# Tuning an antibody Fv against a plasminogen kringle domain

The target is a kringle domain of plasminogen from Notamacropus eugenii: ECYEGKGENYRGTTSTTISGKKCQAWSSMTPHQHKKTPDNFPNADLIRNYCRNPDGDKSPWCYTMDPTVRWEFCNLEKC

The starting Fv is: VH: QVQLVQSGAEVKKPGASVKVSCKASGYTFTSHGFHWVRQAPGQGLEWMGRIHLEIDYIKYAPRLQDRVTMTRDTSTSTVYMELSSLRSEDTAVYYCARELDGIMQYWGQGTTVTVSS VL: DVVMTQSPLSLPVTLGQPASISCKSSQSLQVDPDLNLLNWFQQRPGQSPRRLIYWANTRSSGVPDRFSGSGSGTDFTLKISRVEAEDVGVYYCMQTGDWTHTFGQGTRLEIK

A model of the two together, with the target as the first chain:
Amino acid sequence: ECYEGKGENYRGTTSTTISGKKCQAWSSMTPHQHKKTPDNFPNADLIRNYCRNPDGDKSPWCYTMDPTVRWEFCNLEKC
Amino acid sequence: QVQLVQSGAEVKKPGASVKVSCKASGYTFTSHGFHWVRQAPGQGLEWMGRIHLEIDYIKYAPRLQDRVTMTRDTSTSTVYMELSSLRSEDTAVYYCARELDGIMQYWGQGTTVTVSS
Amino acid sequence: DVVMTQSPLSLPVTLGQPASISCKSSQSLQVDPDLNLLNWFQQRPGQSPRRLIYWANTRSSGVPDRFSGSGSGTDFTLKISRVEAEDVGVYYCMQTGDWTHTFGQGTRLEIK
């Protein structure tokens, strides 16, 4: 629903970016190849395509299912 | 183990179309992308396009996008490439390839298409 | 389109000696600090291509450790530490930095 701080501990199920794009699953390499996988970040709860902040960014984000847009911040508000 | 078996060689006249099949066997992998790559005699590799079996996503090389169509039959784990309005420069070996980690890893044996007038 | 340029295009090498192939991209292929979407393929005479290296420096399963990849951004190198007879063939770099994948022209490696 909302996140605290930078959302590094956000564990909700939002899977939509601020522009309305569907998030890519963290274990998937399609459409975007990446190394932020559940195996590489076991403590970041990179489950399904949920918005997360595994790398200390400004707020929760995800890779997008739009092949022309690698990642975006998610459609979440700060608590 | 993944095996990709392609349909047999084709001889076509200019202006015709050709449809090449690529059947994946060993394991059913509906979450992977497939590519088509061709190689004209004595030439390098040319990427033609990519189709993903489960998501409705297809991307063609811009040079070929007006003439190439890629389709799939997920029930048989088969992908197809159809090239229309054939020209002599379309003579090539056509390869299918399946991704591992998002990058082509498993390759079919190749299908020779000869376009002669 | 991203243009991939390989050099040399022909590479005669003495058996047992090292070989080095350069690949340059018209655009940066770096999508993360540790991730470059540049791959290397080998095609032996009469065979389908074989993936050697992906993500610039990661060896595919079953590829001997005499093959290594390096570089970032626009400049990449494939090295073979000791060329063996089975290494004869054509080597291609390929970018996956956008969805319109592009191969280099190929480098023909031969034993002289």

The site consists of target loops carrying Met29, Thr30, Gln33, His34, Lys35, Met65, Pro67 and Arg70. Heavy-chain CDR-H2 covers Thr30, Met65 and Pro67, while the light-chain loops meet the others. Numbering runs sequentially along each chain rather than following an antibody scheme. Every structure and verdict here comes from computation, with nothing measured.

## 1. Light-chain W99M

With W99M, predicted binding holds steady. The CDR-L3 tryptophan has no consistent target contact, whereas the flexible methionine reaches target Thr68. That touch brings no evident benefit, so the working design keeps tryptophan.

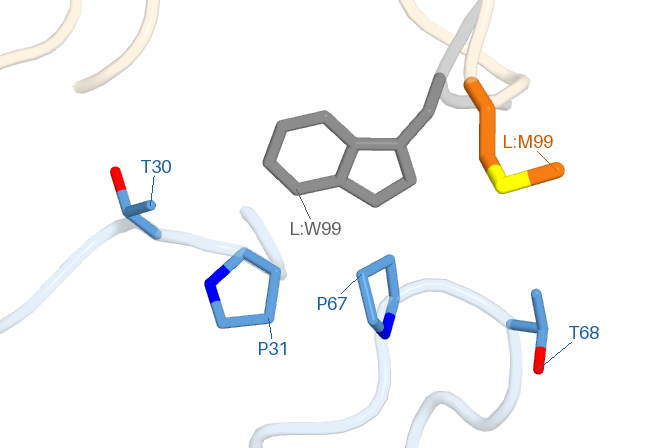
Light-chain W99M near target Thr30, Pro31, Pro67 and Thr68, with the old side chain gray, the new one orange and target residues blue. Only one of the repeated predictions is pictured each time, with dashes for its possible hydrogen bonds; a bond that most other predictions lack is treated as absent in the text.

## 2. Heavy-chain I103K and light-chain V31E

The Fv is modified through I103K and V31E, and its predicted affinity probably falls. In CDR-L1, glutamate keeps valine's contact with target Arg70 and adds a salt bridge. In CDR-H3, lysine only grazes target Gln33, where isoleucine rests against it, and light-chain Leu35 loses target His34. These losses may outweigh the new charge pairing, but neither mutation is tested alone. Both are dropped.

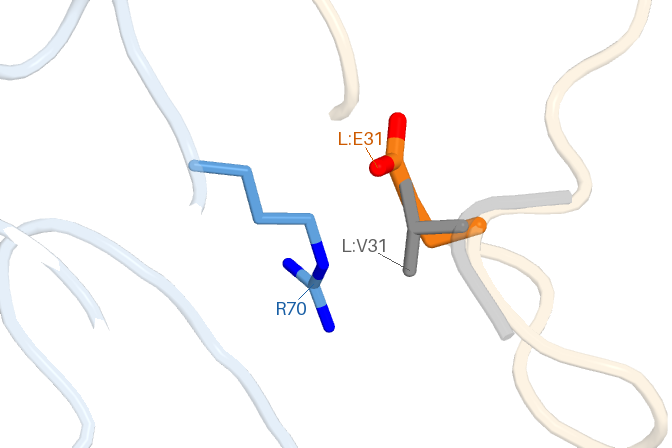
Light-chain V31E beside target Arg70.

## 3. Light-chain D32Q

The D32Q variant is expected to bind far more weakly than the working design. This CDR-L1 aspartate forms a salt bridge with target Arg70, which neutral glutamine cannot reproduce. The variant cannot be placed reliably on the target, suggesting that the charge pair anchors the complex. Aspartate stays.

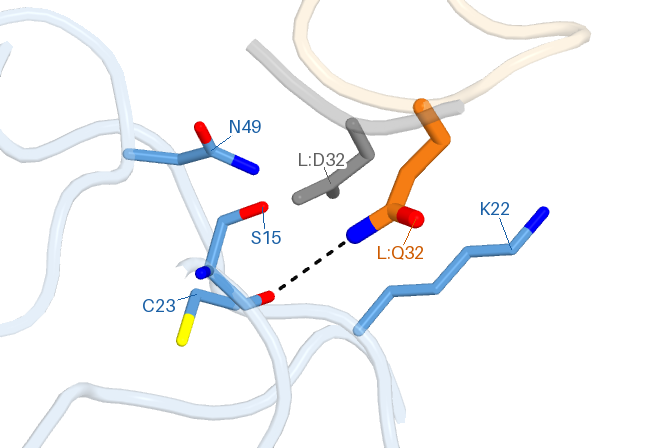
Light-chain D32Q, with the old binder overlaid on the new pose and target Ser15, Lys22, Cys23 and Asn49 drawn.

## 4. Light-chain T96S

Computed against the working design, T96S is slightly positive for binding. Threonine in CDR-L3 hydrogen-bonds to target Gln33, and serine engages the same residue through a backbone hydrogen bond, while heavy-chain Ile103 loses touch with it. Removing a methyl group may let the loop settle more comfortably. T96S is carried forward.

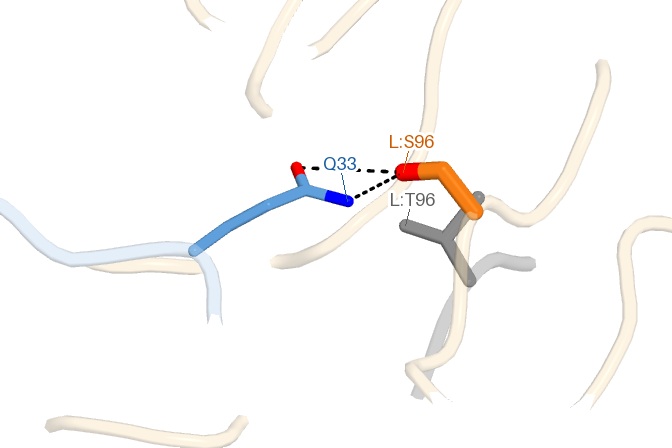
Light-chain T96S beside target Gln33.

## 5. Light-chain D98G

For D98G, the predicted verdict is an equivalent binder. The CDR-L3 aspartate lies against target His32 and hydrogen-bonds to it, while glycine merely brushes target Pro31. The aspartate's contacts seem to offer little net benefit, although a new contact between heavy-chain Arg50 and target Thr30 could compensate. The mutation is not kept.

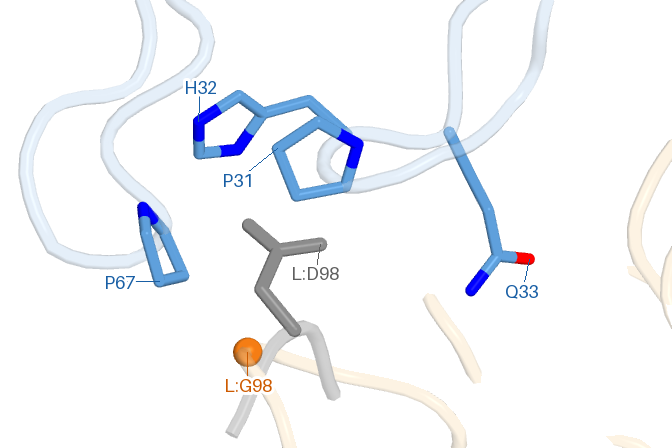
Light-chain D98G with target Pro31, His32, Gln33 and Pro67.

## 6. Light-chain V31Y

The modelled effect of V31Y on binding is a reduction. Both side chains lean on target Arg70, but with tyrosine, light-chain Leu35 loses target His34 and heavy-chain Ile55 loses target Thr30, even as heavy-chain Ile103 regains target Gln33. The bulky ring may shift how the Fv sits. Valine stays.

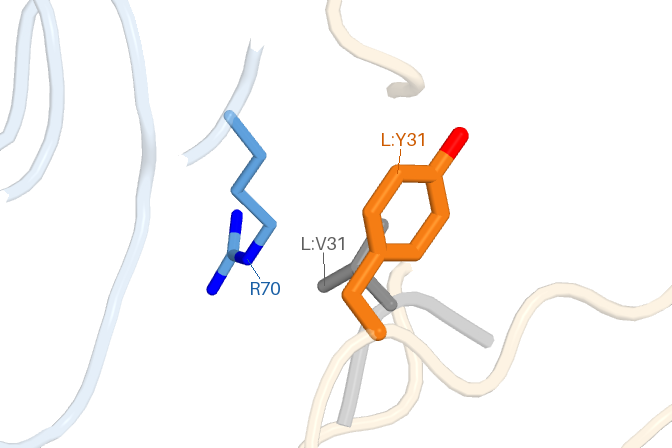
Light-chain V31Y beside target Arg70.

## 7. Light-chain D34Q

With D34Q, predicted binding weakens. This CDR-L1 position keeps its backbone hydrogen bond to target Lys35, so the contacts do not explain the drop. One possibility is that aspartate's negative charge helps near the lysine even without a steady salt bridge. The working design is unchanged.

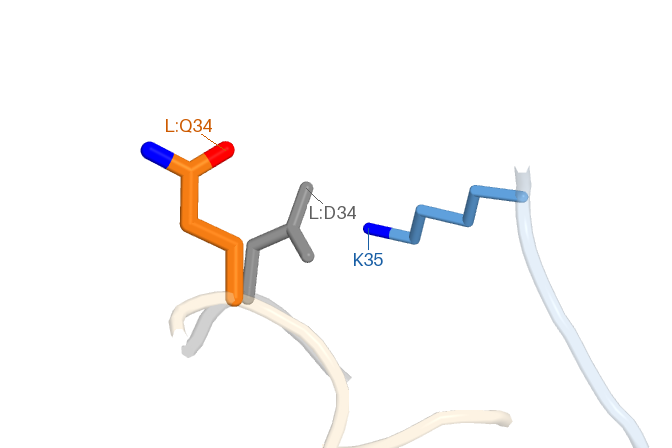
Light-chain D34Q beside target Lys35.

## 8. Light-chain L35T and D98F

The Fv takes on L35T and D98F, and its computed affinity falls. Leucine in CDR-L1 nestles against target His34, whereas the shorter, polar threonine only skims target Lys35. Phenylalanine gives up aspartate's contacts with target His32 and finds no lasting partner. Since glycine loses those contacts harmlessly, L35T is a plausible culprit, but the bulky phenylalanine could also hurt. Neither is kept.

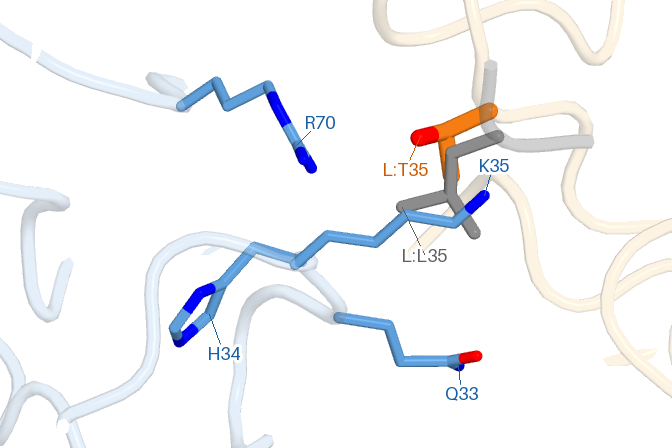
Light-chain L35T with target Gln33, His34, Lys35 and Arg70.

## 9. Heavy-chain I55G

The I55G variant is expected to bind on par with the working design. Removing this CDR-H2 side chain removes its contact with target Thr30. Meanwhile, heavy-chain Tyr57 reaches target Met65 and light-chain Val31 gains a backbone hydrogen bond to target Arg70, so small adjustments may absorb the loss. Isoleucine stays.

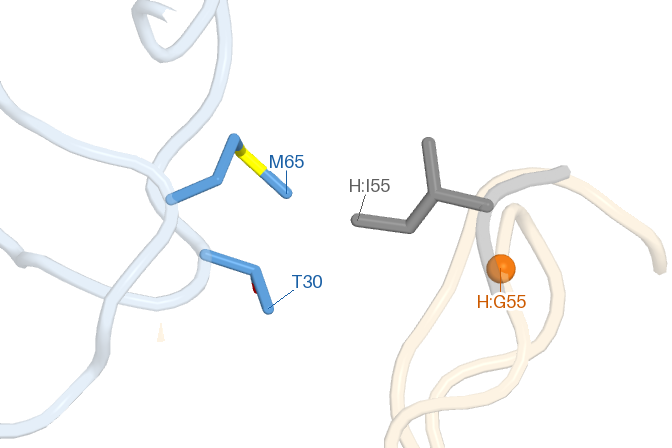
Heavy-chain I55G with target Thr30 and Met65.

## 10. Heavy-chain Y57S

Computed against the working design, Y57S is flat for binding. The CDR-H2 tyrosine covers target Thr30 and Pro31, while serine makes no persistent contact, and heavy-chain Ile55 also slips off target Thr30. This patch appears forgiving of smaller residues. Tyrosine is retained.

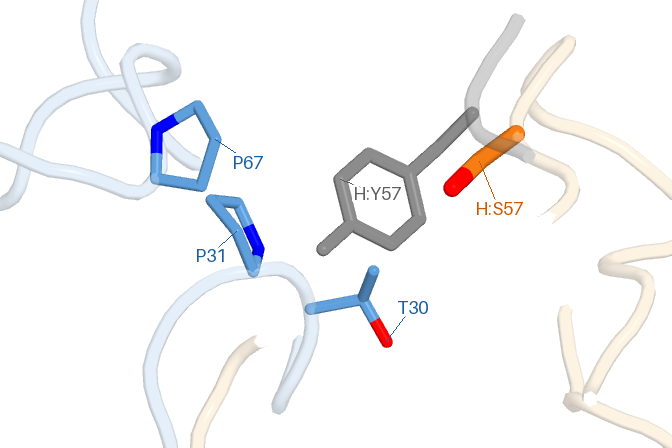
Heavy-chain Y57S with target Thr30, Pro31 and Pro67.

## 11. Light-chain D98S

For D98S, the predicted verdict is an improved binder. Serine gives up aspartate's interactions with target His32 and has no stable contact in this model, so the contacts leave the gain unexplained. Charge removal alone seems insufficient, because glycine brings no gain. A small, neutral hydroxyl side chain may simply suit this spot. D98S joins T96S in the working design.

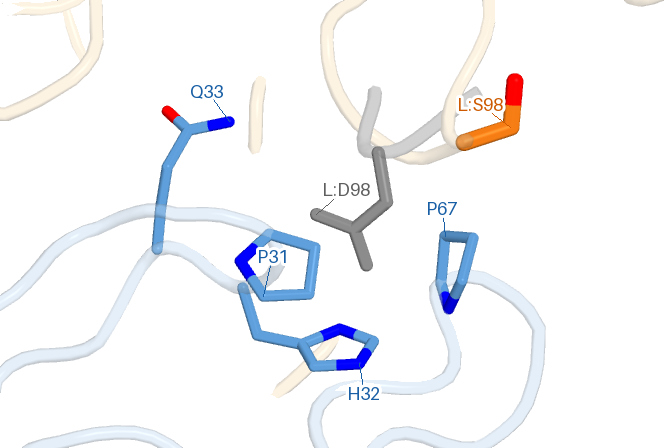
Light-chain D98S with target Pro31, His32, Gln33 and Pro67.

## 12. Light-chain D32Q

Judged against the updated working design, the predicted effect of D32Q on binding is a large reduction. Glutamine hydrogen-bonds to target Tyr63 in place of the salt bridge to target Arg70. Heavy-chain Arg50 gains hydrogen bonds to target Thr30 and the Met29 backbone, yet these apparently cannot replace the charge pair. Aspartate stays again.

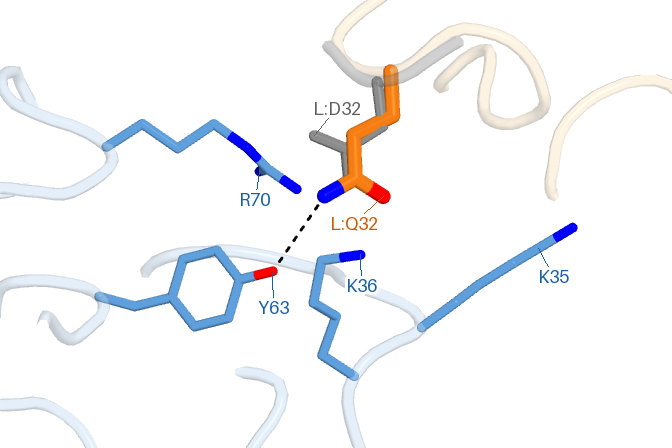
Light-chain D32Q with target Lys35, Lys36, Tyr63 and Arg70.

## 13. Heavy-chain I55E and light-chain L35I

With I55E and L35I, predicted binding weakens sharply. Glutamate still touches target Thr30 and adds a hydrogen bond to target Ser28, while the new isoleucine keeps leucine's contacts with target His34 and Lys35. However, light-chain Ser96 loses a hydrogen bond to target Gln33. That loss, the cost of partly burying a charge, or isoleucine's different branching could contribute, and the pair cannot be separated. Both are dropped.

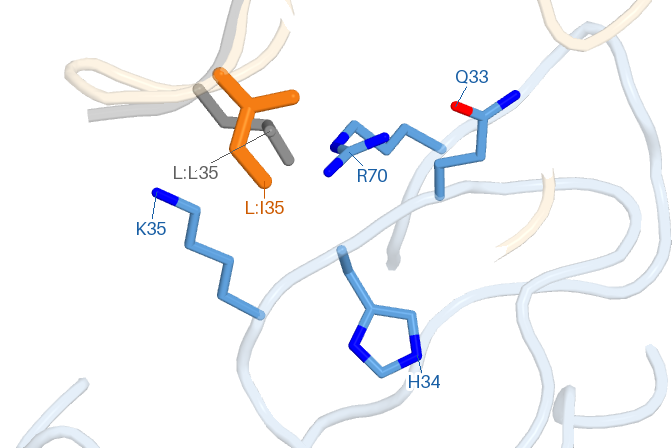
Light-chain L35I with target Gln33, His34, Lys35 and Arg70.

## 14. Heavy-chain Y57F and D101E

The Fv is modified through Y57F and D101E, and its predicted affinity rises. Phenylalanine keeps tyrosine's contacts with target Thr30 and Pro31 and adds Pro67, a natural fit between aromatic and proline rings. In CDR-H3, aspartate only grazes target Met29 and Gln33, and glutamate just Met29. The contacts point toward Y57F, but the gain belongs to the pair. Both are carried forward.

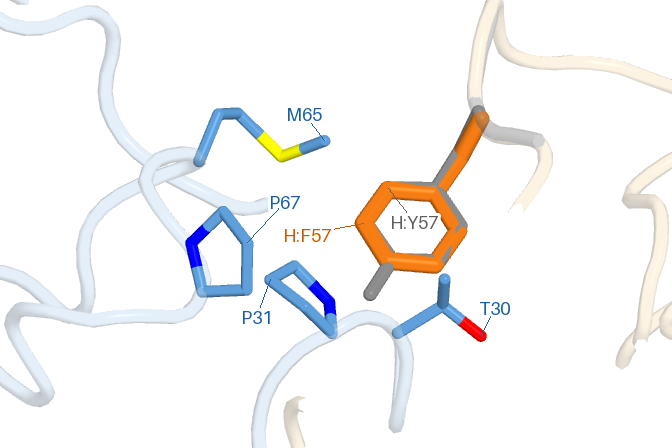
Heavy-chain Y57F with target Thr30, Pro31, Met65 and Pro67.

## What this target wants

The best design combines light-chain T96S and D98S with heavy-chain Y57F and D101E: VH: QVQLVQSGAEVKKPGASVKVSCKASGYTFTSHGFHWVRQAPGQGLEWMGRIHLEIDFIKYAPRLQDRVTMTRDTSTSTVYMELSSLRSEDTAVYYCARELEGIMQYWGQGTTVTVSS VL: DVVMTQSPLSLPVTLGQPASISCKSSQSLQVDPDLNLLNWFQQRPGQSPRRLIYWANTRSSGVPDRFSGSGSGTDFTLKISRVEAEDVGVYYCMQSGSWTHTFGQGTRLEIK

It is predicted to bind far better than the start, with a confidently modelled interface. In this model, light-chain Ser98 sits against target Pro31, His32 and Pro67 and hydrogen-bonds to the Pro67 backbone, while light-chain Trp99 reaches target Pro67 and Thr68.

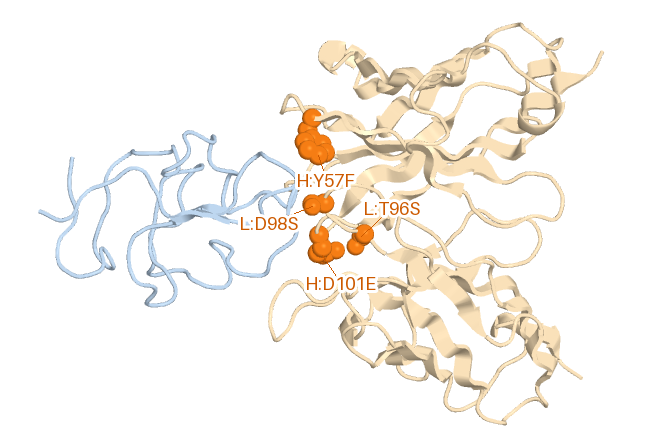
The final complex, with the target pale blue, the binder pale orange and side chains that differ from the start as orange spheres.

Above all, the predictions favor light-chain Asp32 paired with target Arg70. Around it, they favor light-chain Asp34 near target Lys35, compact light-chain Val31 against target Arg70 and, less certainly, light-chain Leu35 against target His34. Target Gln33 is held by light-chain Ser96 together with light-chain Leu37 and Trp55, two positions left untested.

Near the target prolines, the predictions favor serine at light-chain position 98 and phenylalanine at heavy-chain position 57, the latter tested only alongside D101E. Heavy-chain positions 55 and 57 each tolerate a small residue. The changes to avoid, as modelled, are glutamine in place of either CDR-L1 aspartate, tyrosine at light-chain position 31, and any trade of the Arg70 salt bridge for extra hydrogen bonds.